Engineer: The target is a high-potential iron-sulfur protein from Pseudomonadota: MNNINRRNFFKISAGAVIGMTVGGVSLRAFAAEPVKLDDPLAAAMKYTHKSEKADQKCANCNLIQGEDGQEWRPCAIFPGKLVAAEGWCSAWVKKV

The starting antibody Fv, numbered sequentially along each chain, is: VH: DVQLKQSGPGLVQPSQSLSITCTVSGFSLKKYLIHWVRQSPGKGLEWLGVIFPNGQTLYNAAFISRLTISKDNSKSQVFFKMNSLQANDTGIYYCGRMYYIGSLDYWGQGTSVTVSS VL: DIQMTQTTSSLSASLGDRVTISCRASQDIGRFLNWYQQKPDGTVKLLIYYASKLYSGVPSRFSGSGSGTDYSLTISNLEQEDIATYFCQQGSSYPLTFGGGTKLEIK

How does it sit?

Analyst: Every structure and outcome here reflects a prediction model's view of the interface, and none comes from the lab. The Fv covers target loops and a helical patch. VH CDR-H1 meets target Asn62, Ala76 and Val93, while CDR-H2 lies against Leu41, Met45, Leu63, Ile77 and Ala91. The CDR-H3 backbone hydrogen-bonds to target Gln65. VL contributes aromatic rings around target Phe30, Leu41 and Pro79.

Engineer: VL Ser92, in CDR-L3, only grazes target Pro79 and Gly80. What does S92N do?

Analyst: Predicted affinity is lower. The pose shifts, and asparagine skims the same residues, so its amide apparently finds no useful partner.

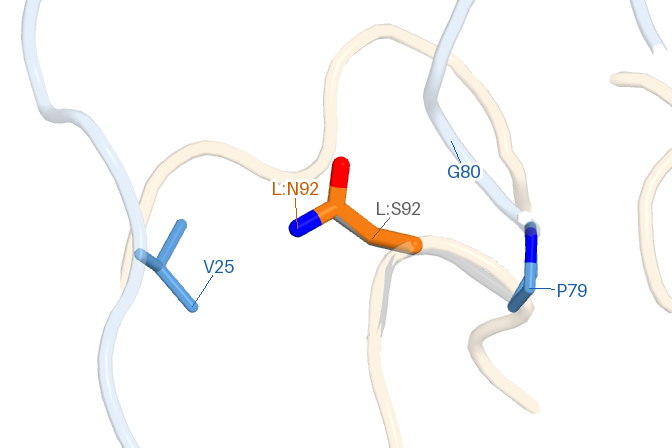
VL S92N near target Pro79 and Gly80, with the old side chain gray, the new one orange and target residues blue. Only one of the repeated predictions is pictured each time, with dashes for its possible hydrogen bonds; the description keeps to bonds found in a majority of the models.

Engineer: VL Tyr94, in the same loop, rests against target Leu41 and Pro79. What about Y94M?

Analyst: It falls far behind in the prediction, and the complex can no longer be placed reliably. A flexible chain may be a poor substitute for a flat ring against proline.

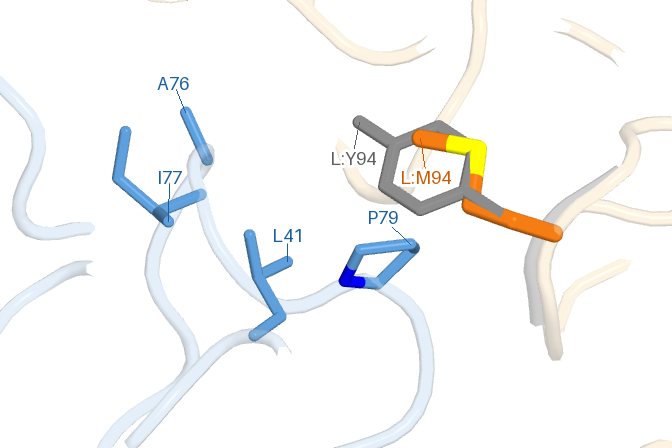
VL Y94M, overlaid on the earlier pose, with target Leu41 and Pro79.

Engineer: VL Tyr50, in CDR-L2, lies against target Phe30. How does Y50H fare?

Analyst: It underperforms in silico. Histidine holds no lasting contact, and in the shifted pose VL Phe32 loses target Ala32, although VH Leu33 gains target Leu63. The smaller, more polar ring probably covers the phenylalanine less well.

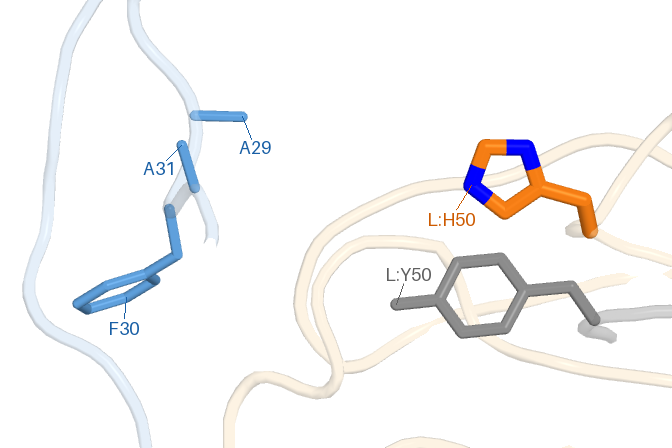
VL Y50H beside target Ala29, Phe30 and Ala31.

Engineer: And Y94W, replacing the VL tyrosine that touches target Leu41 and Pro79?

Analyst: That is predicted to boost binding, and it becomes the running best. Tryptophan gives up Leu41 but keeps Pro79 and hydrogen-bonds to the target's Ile77 backbone. The pose adjusts, bringing VH Leu33 and Met98 against target Leu63. Indole likely suits this site because it combines a broad face with an NH donor.

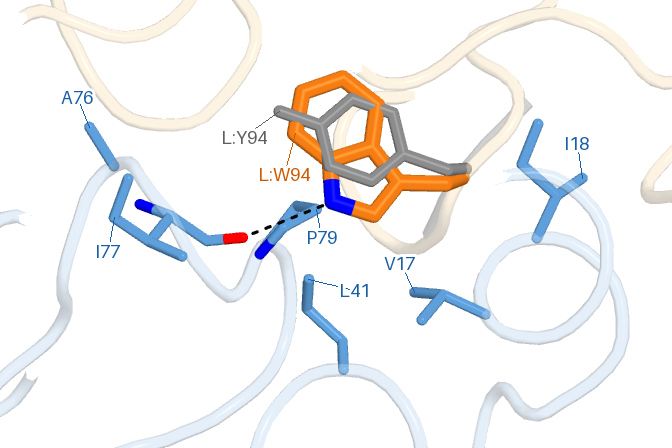
VL Y94W with target Leu41, Ile77 and Pro79.

Engineer: VL Ser92 now shares a backbone hydrogen bond with target Gly80. What happens with S92F?

Analyst: The variant comes out behind in the prediction. Phenylalanine keeps that bond and leans on Gly80, but the pose moves. VH Ile101 gains packing with target Gln65, while VH Leu33 loses target Ala76 and VL Phe32 loses target Ala32. The added bulk may disturb the fit elsewhere.

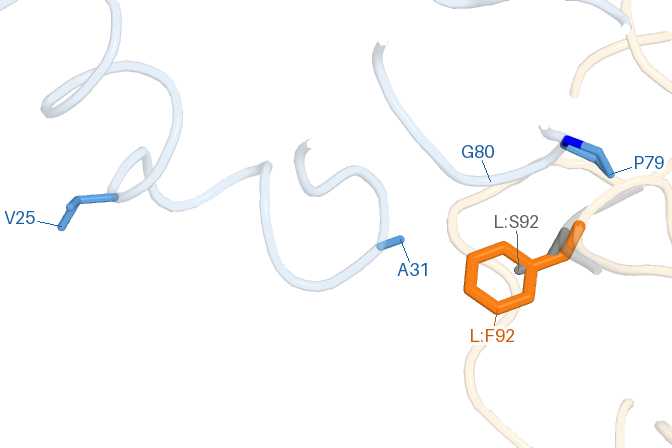
VL S92F next to target Pro79 and Gly80.

Engineer: In CDR-H1, VH Lys30 brushes target Val93. VH Lys31 touches target Asn62, Val93 and Val96, with hydrogen bonds to Asn62 and the Lys94 backbone. What about K30D with K31Y?

Analyst: The pair outperforms in silico and joins the running best. In a shifted pose, VH Asp30 still only brushes Val93. VH Tyr31 trades the Lys94 bond for packing against that residue and keeps the other contacts. The ring may cover this patch better, or less positive charge may help near the target's lysines, but neither mutation can be credited alone.

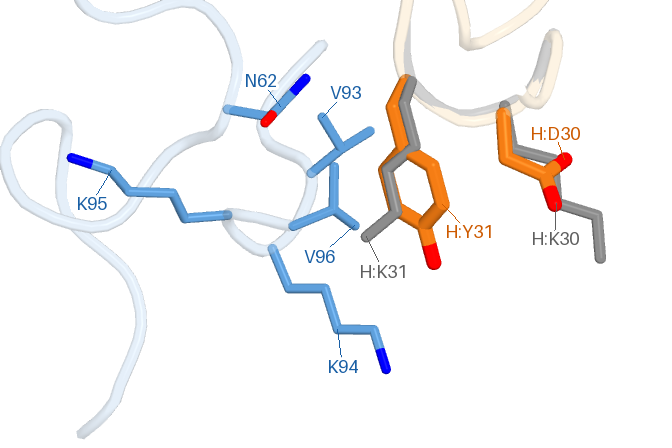
VH K30D and K31Y with target Asn62, Val93, Lys94 and Val96.

Engineer: On this background, VL Ser92 is back to grazing target Pro79 and Gly80. What does S92F do here?

Analyst: Predicted affinity is again lower. Phenylalanine contacts Gly80 and makes the backbone bond with it, yet the pose shifts and VH Leu33 once more loses target Ala76. The local gain seems to cost more across the interface.

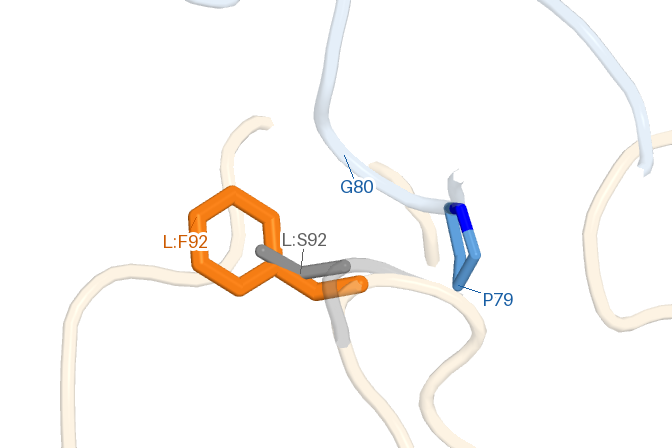
VL S92F on the updated background, beside target Pro79 and Gly80.

Engineer: VL Tyr50 currently touches target Phe30 and hydrogen-bonds to the target's Ala31 backbone. How about Y50R?

Analyst: It is predicted to diminish binding sharply. Arginine finds no stable partner, and the pose changes. VH Ile101 picks up packing with target Gln65 and Cys75, but VH Leu33 loses target Ala76 and VL Phe32 loses target Ala32. As with histidine, this nonpolar patch seems to miss the tyrosine ring.

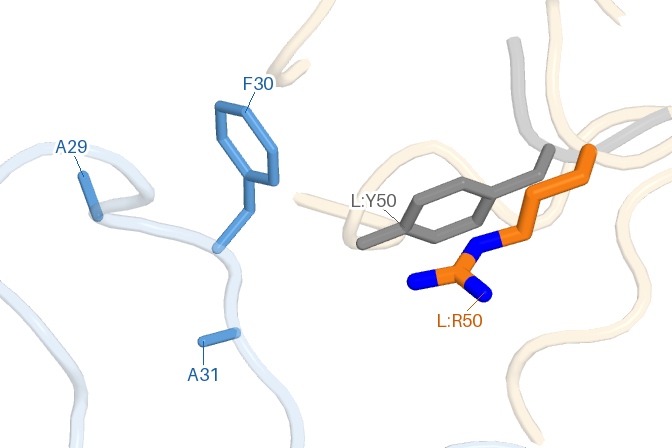
VL Y50R near target Ala29, Phe30 and Ala31.

Engineer: VH Met98, in CDR-H3, nestles against target Leu63 and Ala76. What does M98F give?

Analyst: The prediction is about level, so methionine stays. Phenylalanine keeps Ala76 and lets go of Leu63, suggesting that either hydrophobic side chain can serve.

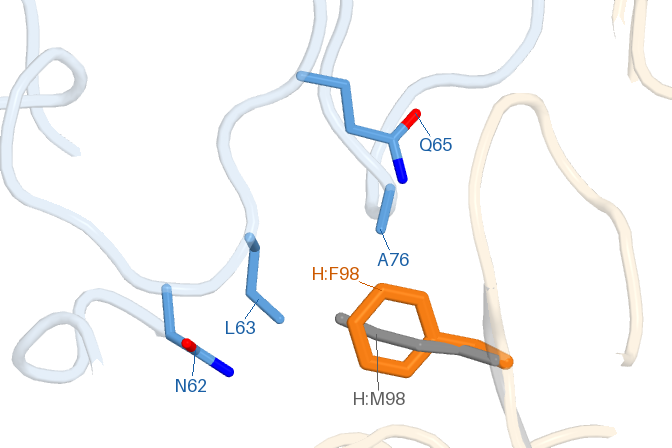
VH M98F with target Leu63 and Ala76.

Engineer: VL Trp94 bonds to the target's Ile77 backbone and covers target Pro79. What about W94D?

Analyst: It underperforms by a wide margin in silico, with no dependable pose. Aspartate offers neither a ring nor a side-chain donor, and its charge is probably costly among nonpolar residues.

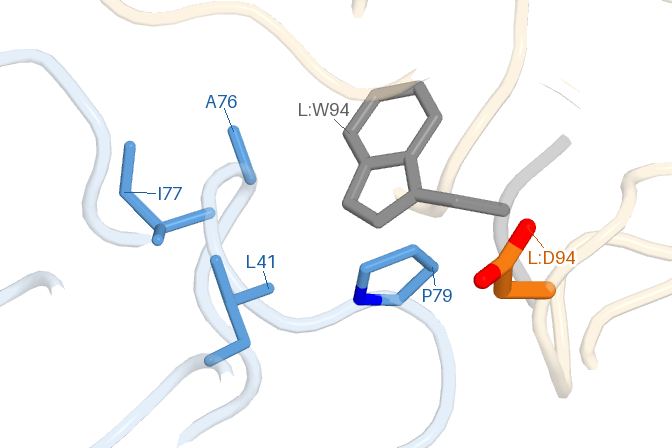
VL W94D with target Leu41, Ile77 and Pro79.

Engineer: VL Ala51, in CDR-L2, has no persistent contact with the target. What does A51T do?

Analyst: Predicted affinity is higher, so this is the new running best. The pose shifts, but threonine makes no persistent contact either. The contacts don't explain the gain, though an effect on loop shape is possible.

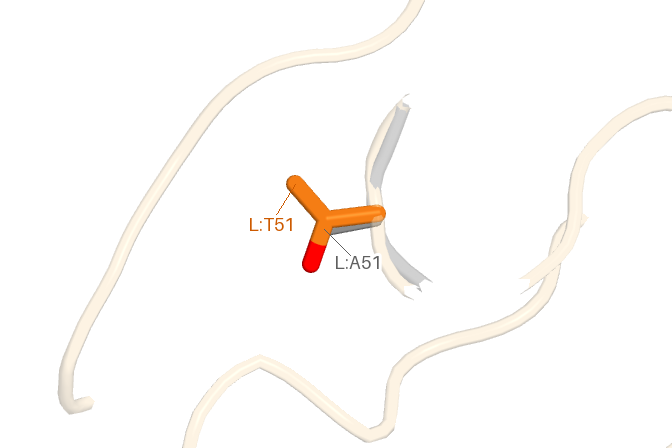
VL A51T, with no target residue close enough to be drawn.

Engineer: VL Trp94 still engages target Ile77 and Pro79. What if W94Y restores the original residue?

Analyst: It comes out behind in the prediction. Tyrosine touches Leu41 and Pro79 but lacks the Ile77 bond. VH Phe52 takes over from VH Leu58 against target Leu41, and VH Met98 loses target Leu63. This supports the inference that indole's shape and donor matter beyond aromaticity alone.

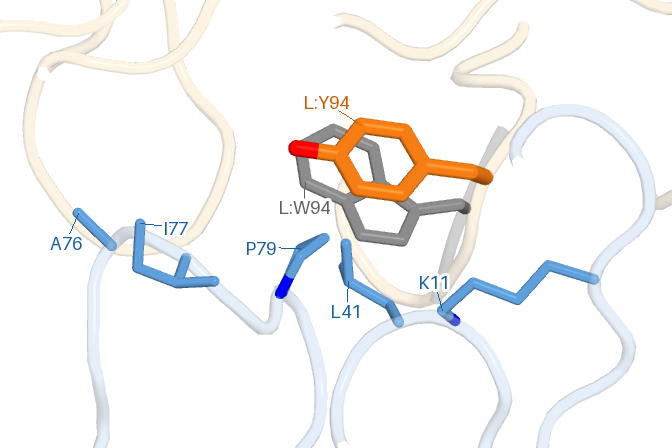
VL W94Y with target Leu41, Ile77 and Pro79.

Engineer: VH Ile101, in CDR-H3, touches target Phe30 and Pro74, and its backbone bonds to target Gln65. How does I101L compare?

Analyst: It comes out ahead in the prediction and is carried forward. Leucine makes the same contacts, so they don't account for the difference. Branching farther from the backbone may simply fit more comfortably.

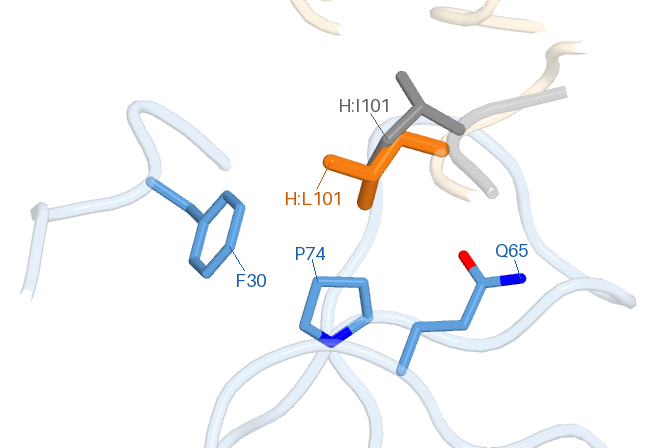
VH I101L among target Phe30, Gln65 and Pro74.

Engineer: VH Tyr31 lies along target Asn62, Val93, Lys94 and Val96, with a backbone bond to Asn62. What about Y31F?

Analyst: Predicted affinity is essentially unchanged, and the running best keeps tyrosine. Phenylalanine preserves all those contacts, so the hydroxyl looks dispensable.

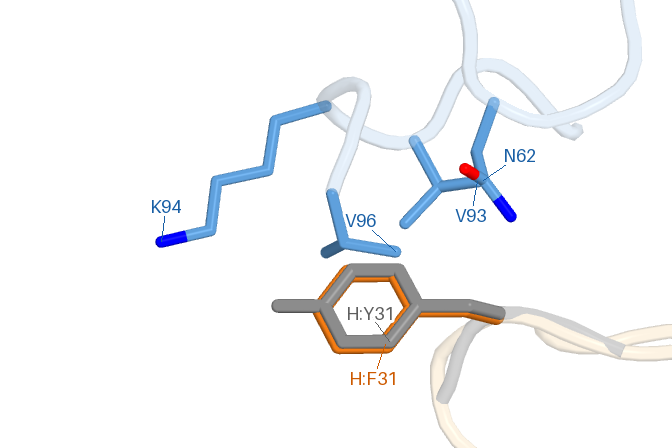
VH Y31F with target Asn62, Val93, Lys94 and Val96.

Engineer: VH Tyr99, in CDR-H3, bonds to target Gln65 through its backbone. What does Y99R do?

Analyst: It is predicted to diminish binding greatly. The backbone bond survives, and VH Leu101 gains packing with Gln65. However, VH Tyr31 loses its packing with target Asn62, VH Asn54 its bond to target Ser90, and VH Met98 its contact with target Leu63. Tyrosine may brace the neighboring loops, or the added charge may be unwelcome.

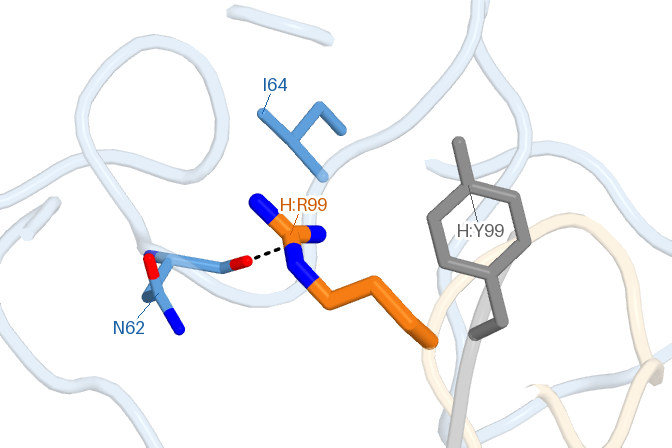
VH Y99R near target Asn62 and Ile64.

Engineer: VL Ser93 skims target Pro79, while VL Trp94 covers that proline and bonds to target Ile77. What about S93Y with W94E?

Analyst: Predicted affinity is far lower. In the altered pose, VL Tyr93 just reaches target Lys81, and VL Glu94 touches Pro79 without the Ile77 bond. VH Phe52 gains target Leu41, while VH Met98 loses target Leu63. Losing the indole is a plausible cause, given the aspartate result, but the two mutations aren't separated.

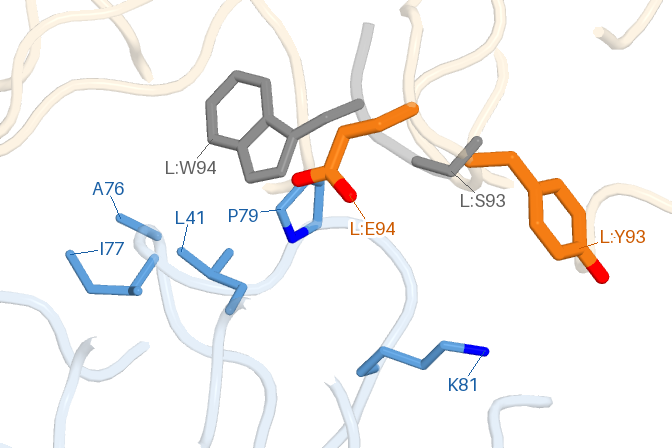
VL S93Y and W94E with target Ile77, Pro79 and Lys81.

Engineer: Which design is best overall?

Analyst: The one carrying VH K30D, K31Y and I101L with VL A51T and Y94W. It comes out far ahead of the start in the prediction, and its modelled interface is confident. Its sequence is: VH: DVQLKQSGPGLVQPSQSLSITCTVSGFSLDYYLIHWVRQSPGKGLEWLGVIFPNGQTLYNAAFISRLTISKDNSKSQVFFKMNSLQANDTGIYYCGRMYYLGSLDYWGQGTSVTVSS VL: DIQMTQTTSSLSASLGDRVTISCRASQDIGRFLNWYQQKPDGTVKLLIYYTSKLYSGVPSRFSGSGSGTDYSLTISNLEQEDIATYFCQQGSSWPLTFGGGTKLEIK

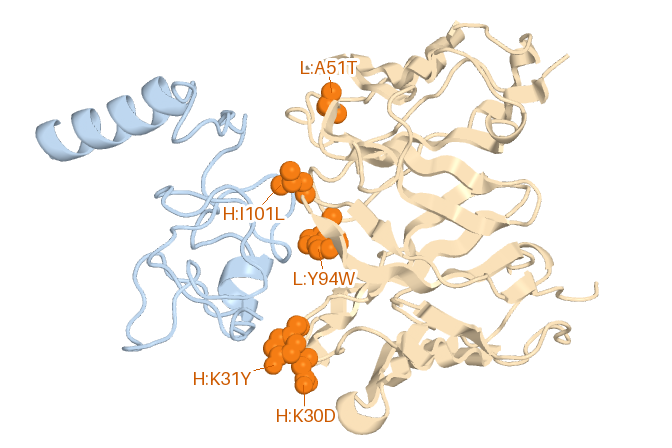
The final complex, with the target pale blue, the binder pale orange and side chains that differ from the start as orange spheres.

Engineer: What does this target want from a binder?

Analyst: The predictions favor rings and hydrophobic side chains, backed by hydrogen bonds involving the main chain. VL 94 does best with tryptophan, covering target Pro79 and bonding to Ile77. VL 50 favors tyrosine against target Phe30. VH 31 takes tyrosine or phenylalanine along target Val93 to Val96, though the ring's advantage appears only together with VH Asp30.

In CDR-H3, the predictions favor methionine or phenylalanine at VH 98, tyrosine at VH 99 and leucine at VH 101, with the backbone bonded to target Gln65. Threonine at VL 51 helps for unclear reasons. VH Leu33, VH Phe52 and VL Phe32 also carry the modelled interface, but no variant tests them.

The predictions argue against enlarging VL Ser92, putting histidine or arginine at VL 50, or putting arginine at VH 99. Above all, they disfavor replacing the ring at VL 94 with a flexible or acidic side chain.